# Side-chain requirements of a minibinder against CutA

The target is CutA, a bacterial divalent-cation tolerance protein. The site is a mostly helical surface with an adjoining loop, where a small nonpolar patch lies among charged residues.

Target sequence: MNALPESYVVVMTTFADDSIGKRIIESLLEKKLAACIQVLPIQSYYHWQGKIISDAEKQVMIKTKKSLYKEVEAEICLLHDYDVPEVIQLPIEIGLDAYLGWISESCGQ

Starting minibinder, 65 residues: QEIDFDEFLRRMIERNSGASNDELLRMGVDAFHELLRAGKVEVSEAKEYQKILRRLLEERERERQ

Backbone model:
């Protein structure tokens, strides 16, 4: 009997305050809820009160197992200073087997 | 039965009266993860829980001054 295949995701969130972002990143890695976290500077544009506004932010990309998604979302929500933070997952449909295996080895459970 | 987050967190704070607010924040976050793993809360409740935890810790800080 084969074991059930593991699924992998990239969880996306953003932050503006570097101290908040650092806390989130370090907690996720300490708890082994993520294998790798990448941070990119971005400019966010969105509608607010009938206007298009913009903010400088950081985009966070969290490589992890799908099975850990709810714990990752909870940690982000518990530590984030936004009332409604961006927290979404993007499925990794296919990847280098050794890289995906490394994600599994680096995460708990 | 739903968990009363206010009561749950007040009890945690009382049982750990010597801990710093930073330590209590970490303990509160960790407690939510354990409840989530046990199926006693949903992830969608995390933000409400966090707001209650921070409010109680702010009250505690004011009372200790």
């Amino acid at each position: 009997m084969n074991a059930l295949p593991e699924s992998y995701v990239v969880v996306m969130t953003t932050f503006a305050d570097d101290s908040i972002g650092k806390r989130i990143i370090e907690s996720l890695l300490e708890k082994k809820l993520a294998a790798c976290i990448q941070v990119l500077p971005i400019q966010s544009y969105y509608h607010w009160q009938g206007k298009i506004i913009s903010d400088a932010e950081k985009q966070v990309m969290i490589k992890t197992k799908k099975s850990l998604y709810k714990e990752v979302e909870a940690e982000i929500c518990l530590l984030h200073d936004y009332d409604v933070p961006e927290v979404i997952q993007l499925p990794i449909e296919i990847g280098l087997d050794a890289y995906l295996g490394w994600i599994s080895e680096s995460c708990g459970q | 039965q739903e968990i009363d987050f206010d009561e749950f967190l007040r009890r945690m704070i009382e049982r750990n009266s010597g801990a710093s607010n930073d330590e209590l924040l970490r303990m509160g976050v960790d407690a939510f993860h354990e409840l989530l793993r046990a199926g006693k809360v949903e992830v969608s409740e995390a933000k409400e829980y966090q707001k209650i935890l921070r409010r109680l810790l702010e009250e505690r800080e004011r009372e200790r001054q």

All structures and binding effects described here are predicted by computation, and none has been measured in the laboratory.

The binder lays its second and third helices across target Ala74 and Leu78. Helix 2 also reaches target Lys31, Glu71 and Glu75, while helix 3 meets the loop from His80 to Asp83. Each mutant is compared with the parent sequence, meaning the best design at that point, and all mutations are in the binder.

## The nonpolar patch and its borders

In silico, F32M should greatly lower affinity for the target. Binder Phe32, in helix 2, rests against target Ala74 and Leu78, and with methionine there the complex cannot be modelled with confidence. A flexible chain probably replaces the broad, rigid ring poorly, even though both are hydrophobic.

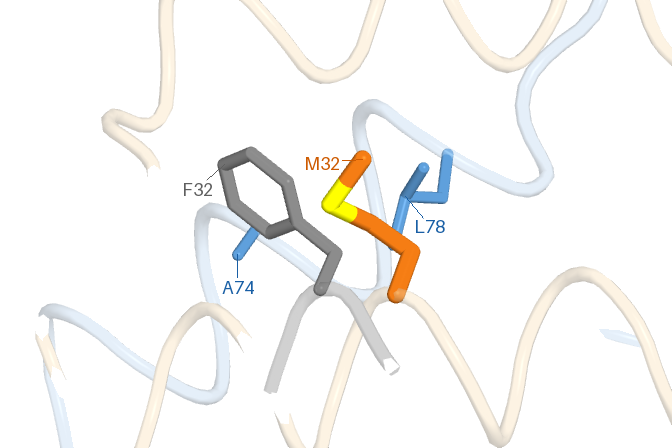
F32M beside target Ala74 and Leu78, with the old side chain in gray, the new one in orange and target residues in blue. Each close-up shows one of several predicted models, with close polar atoms joined by dashes; the text follows the consensus of the predictions, so the two can differ.

In the A46V mutant, the predicted interaction is much weakened. Binder Ala46 meets the same two target residues from helix 3, and the mutant has no reliable binding geometry. The helices seem to approach too closely here to admit a branched side chain.

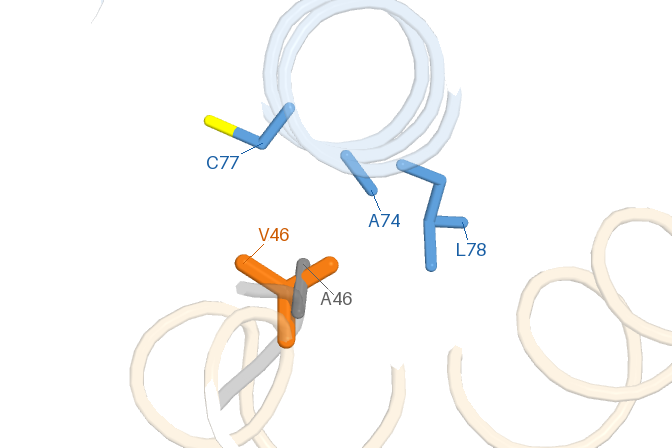
A46V with target Ala74, Cys77 and Leu78.

Computationally, the binder carrying K47L binds comparably to the parent sequence, which is retained. Binder Lys47 hydrogen-bonds to the target backbone at Cys77, His80 and Tyr82 and lies against Asp83. Leucine instead contacts target Cys77 and Pro85, and the salt bridge from binder Lys51 to target Asp83 disappears. New nonpolar packing may roughly offset the lost polar interactions.

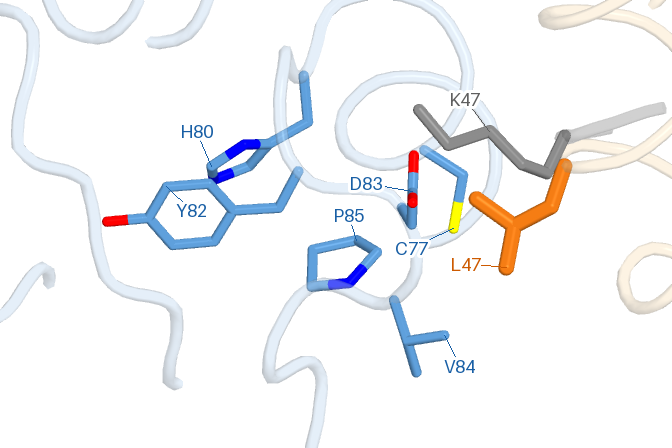
K47L with target Cys77, His80, Tyr82, Asp83 and Pro85.

L36A is expected to lower affinity. Binder Leu36 leans on target Glu71, whereas alanine makes no lasting contact, and neighbouring Arg37 also loses its packing against that glutamate. The mutant gains a salt bridge from binder Asp22 to target Arg23 and contact between binder His33 and target Ala74, but these apparently do not compensate.

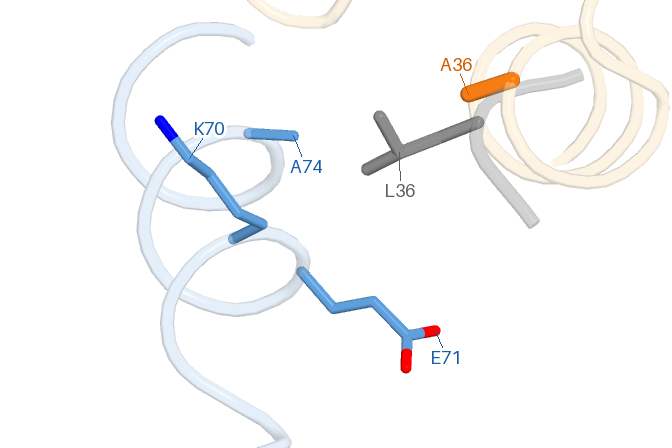
L36A with target Lys70, Glu71 and Ala74.

With V43R, the modelled interaction is severely weakened. Binder Val43, in helix 3, nestles among target Lys70, Glu73 and Ala74. Arginine might in principle pair with the glutamate, yet no dependable complex emerges, perhaps because it is too long or brings its charge too near the lysine.

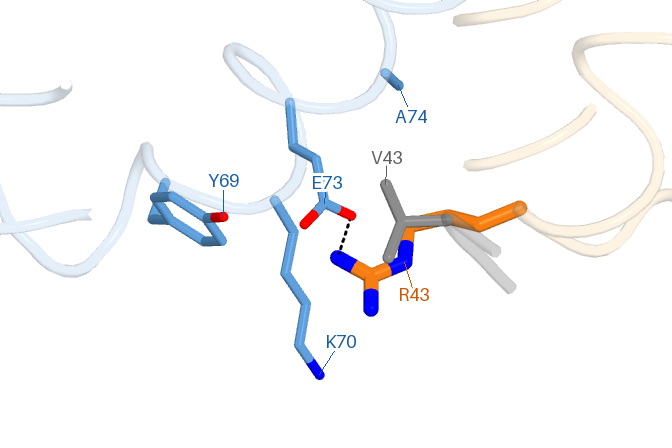
V43R with target Tyr69, Lys70, Glu73 and Ala74.

## The surroundings of target Leu78

The binder carrying E34R/Y49F/Q50M is computed to bind far less favorably than the parent sequence. Binder Glu34 has no steady target partner, Tyr49 and Gln50 both touch target Leu78, and Gln50 hydrogen-bonds to the backbone of target His80. The mutant cannot be placed reliably. Losing the glutamine's amide is a plausible cause, but the three effects are not separable.

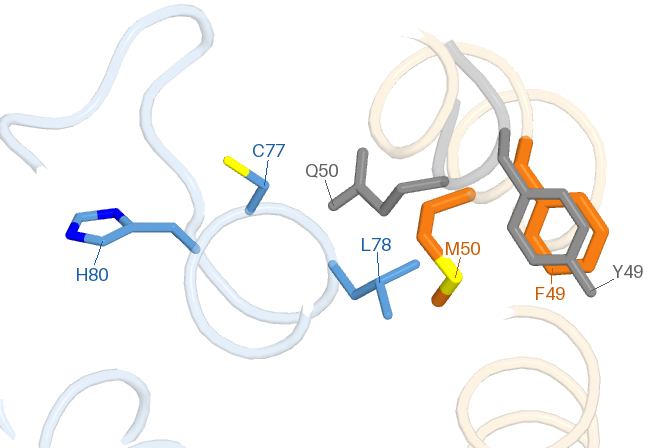
Q50M and Y49F with target Cys77, Leu78 and His80.

In silico, R26K/F32K/H33Y should sharply reduce affinity. Binder Arg26 makes no persistent contact, Phe32 covers the nonpolar patch, and His33 lies against target Glu71 and Glu75, hydrogen-bonding to the latter. No convincing complex is found for the mutant. A charge on the patch is probably costly, although the larger tyrosine may also contribute.

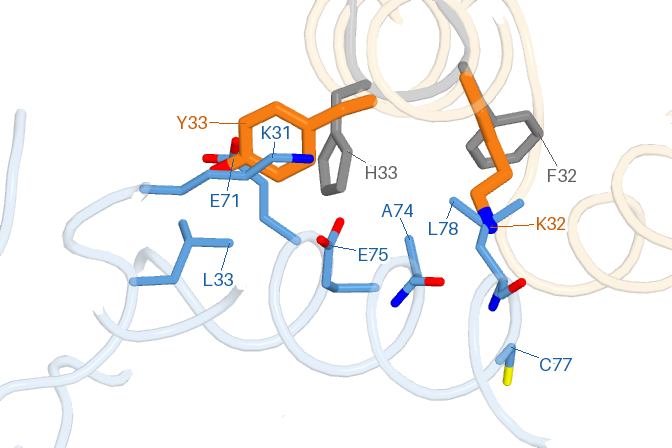
H33Y and F32K laid onto the parent's pose, near target Glu71, Ala74, Glu75 and Leu78.

In the A46F mutant, the predicted interaction is greatly weakened. The close fit of binder Ala46 against target Ala74 and Leu78 gives way to an uncertain placement. Together with the valine result, this suggests that the position has no room for added hydrophobic bulk.

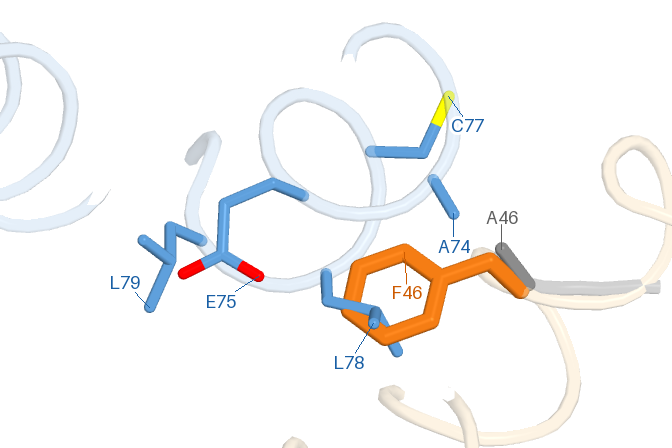
A46F laid onto the parent's pose, near target Ala74, Cys77 and Leu78.

Computationally, the Q50I binder binds much less well than the parent sequence, and its position on the target is unresolved. Isoleucine could offer target Leu78 a nonpolar surface, but cannot reproduce the hydrogen bond from binder Gln50 to the His80 backbone. This single mutation points to a need for the amide, the unbranched shape, or both.

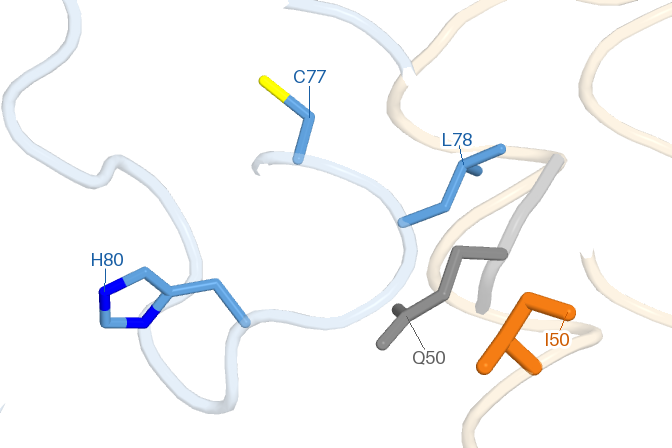
Q50I with target Cys77, Leu78 and His80.

## The edge at target Lys31 and Arg23

D30Q should leave predicted affinity about unchanged, and it is not carried forward. The salt bridge from binder Asp30 to target Lys31 dwindles to a glancing contact, while binder Arg54 no longer sits near the like-charged target Arg23. Either these changes cancel or the bridge contributes little.

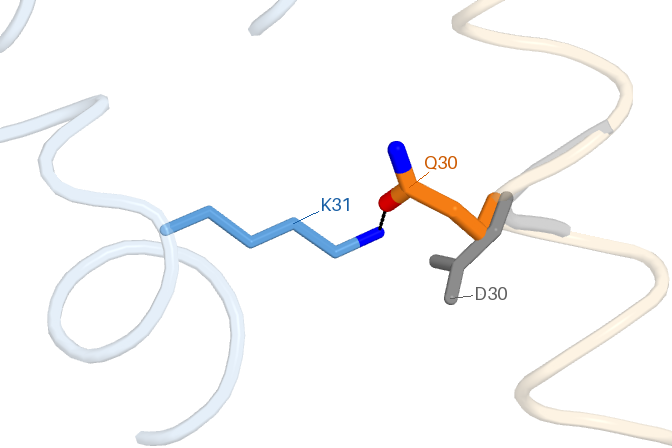
D30Q with target Lys31.

In the L25F mutant, the modelled interaction is greatly strengthened. Binder Leu25, in helix 2, only grazes target Arg23, whereas phenylalanine also brushes Leu78 and Leu79. The larger ring may extend coverage of the nonpolar patch, although such light contacts do not fully explain so large a gain. This mutant becomes the parent sequence.

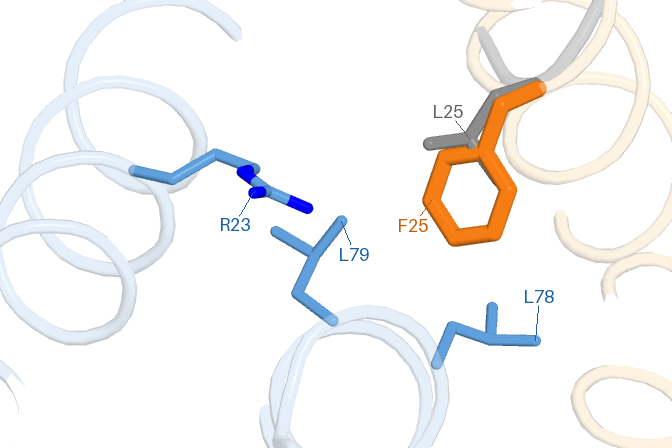
L25F with target Arg23, Leu78 and Leu79.

## The target backbone at Leu78 and His80

The binder carrying D30M/R37T/Q50V is predicted to bind far less favorably than its parent. In that parent, binder Gln50 hydrogen-bonds to the backbone of both target Leu78 and His80, while binder Asp30 and Arg37 form salt bridges with target Lys31 and Glu71, respectively. The replacements remove all these polar groups together and yield no trustworthy complex, so no single loss can be blamed.

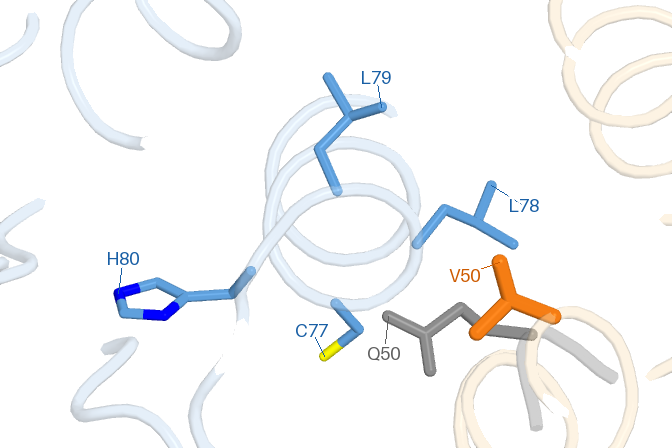
Q50V with target Cys77, Leu78, Leu79 and His80.

In silico, F25L/V29P/Q50A should lower affinity steeply. It removes the newly acquired ring, deletes the amide of binder Gln50, and substitutes proline for binder Val29, which rests on target Leu78. Proline may also distort helix 2. Any of these could explain why no well-defined binding mode remains.

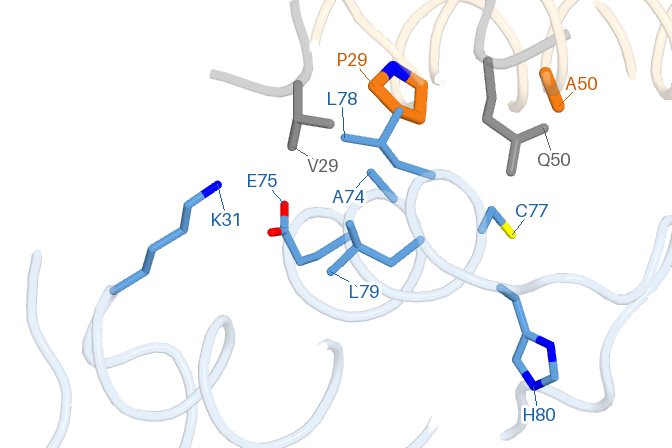
Q50A and V29P with target Lys31, Glu75, Leu78 and His80.

With Q50W, the computed interaction is much weaker, and the binder cannot be docked with any certainty. Tryptophan is probably too bulky and rigid to reach the target backbone at Leu78 and His80 as glutamine does. As with isoleucine, extra hydrophobic surface seems to be no substitute.

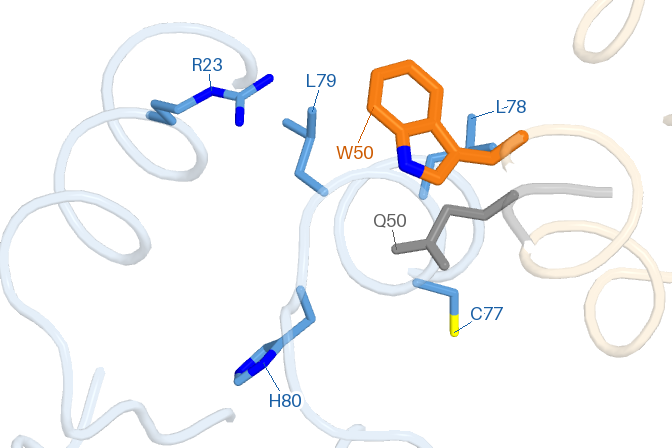
Q50W with target Arg23, Cys77, Leu78, Leu79 and His80.

## The acidic face from target Glu71 to Glu75

Computationally, the binder carrying D6E/H33Q/V43A binds more favorably than the parent sequence and replaces it. Binder Gln33 keeps the hydrogen bond that histidine makes to target Glu75, still lies against Glu71, and adds a hydrogen bond to the Glu71 backbone. Binder Ala43 retains contact with target Lys70 and Glu73 but not Ala74, and position 6, in helix 1, has no steady target contact in either form. The added hydrogen bond is a likely source of the gain, though this mutant does not isolate it.

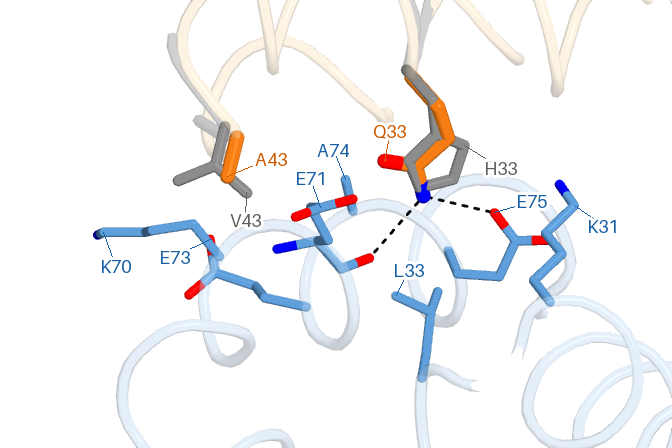
H33Q and V43A with target Lys70, Glu71, Glu73, Ala74 and Glu75.

Q33H/Q50A/K51R is expected to lower affinity. Binder His33 gives up the bond to the target Glu71 backbone, and binder Ala50 still touches target Leu78 but lacks glutamine's backbone hydrogen bonds. Binder Arg51 preserves the salt bridge to target Asp83, and binder Arg54 gains a hydrogen bond to the Leu78 backbone. The losses at positions 33 and 50 plausibly outweigh that gain, in unknown proportions.

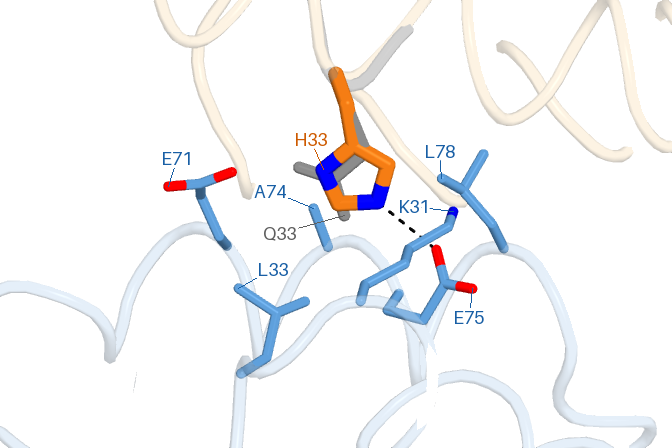
Q33H with target Glu71, Ala74, Glu75 and Leu78.

In the A43V mutant, the predicted interaction is preserved, and the parent sequence stays in place. Binder Ala43 touches target Lys70 and Glu73, whereas valine touches Glu73 and Ala74. Either small residue appears acceptable, which suggests that the earlier gain owes little to V43A and more to H33Q, with a role for D6E not excluded.

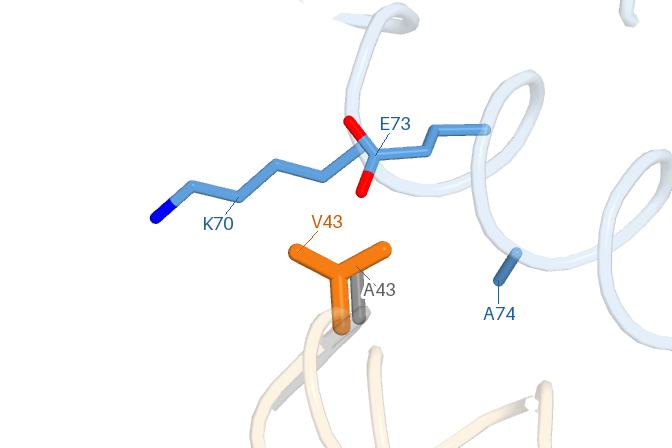
A43V with target Lys70, Glu73 and Ala74.

## The interface as a whole

The best design carries D6E/L25F/H33Q/V43A and is predicted to bind far better than the starting sequence. Its interface is modelled with confidence, and in it binder Phe25 settles against target Arg23 and Leu79.

Final sequence: QEIDFEEFLRRMIERNSGASNDELFRMGVDAFQELLRAGKVEASEAKEYQKILRRLLEERERERQ

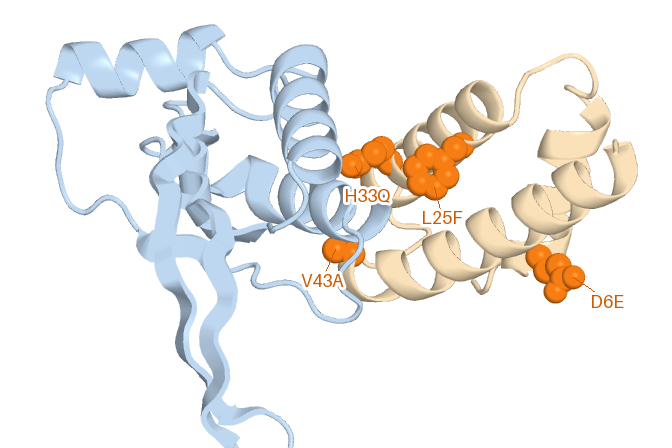
The final complex, with the target in pale blue, the binder in pale orange and the side chains of D6E/L25F/H33Q/V43A as orange spheres.

The predictions favor a binder that covers target Ala74, Leu78 and Leu79 with closely fitted nonpolar side chains: phenylalanine at positions 25 and 32 and alanine at 46. Binder Val29 and Tyr49 join this cluster, although neither is tested alone. Position 36 is better served by leucine than alanine, and position 43 by a small residue such as alanine or valine.

Around this center, the models favor glutamine at position 50 and probably at 33, where amides reach the target backbone. The charged contacts of binder Asp30 and Lys47 appear more replaceable. The changes to avoid, on these predictions, are added bulk at 46, arginine at 43, loss of the ring at 32, and hydrophobic replacement of Gln50.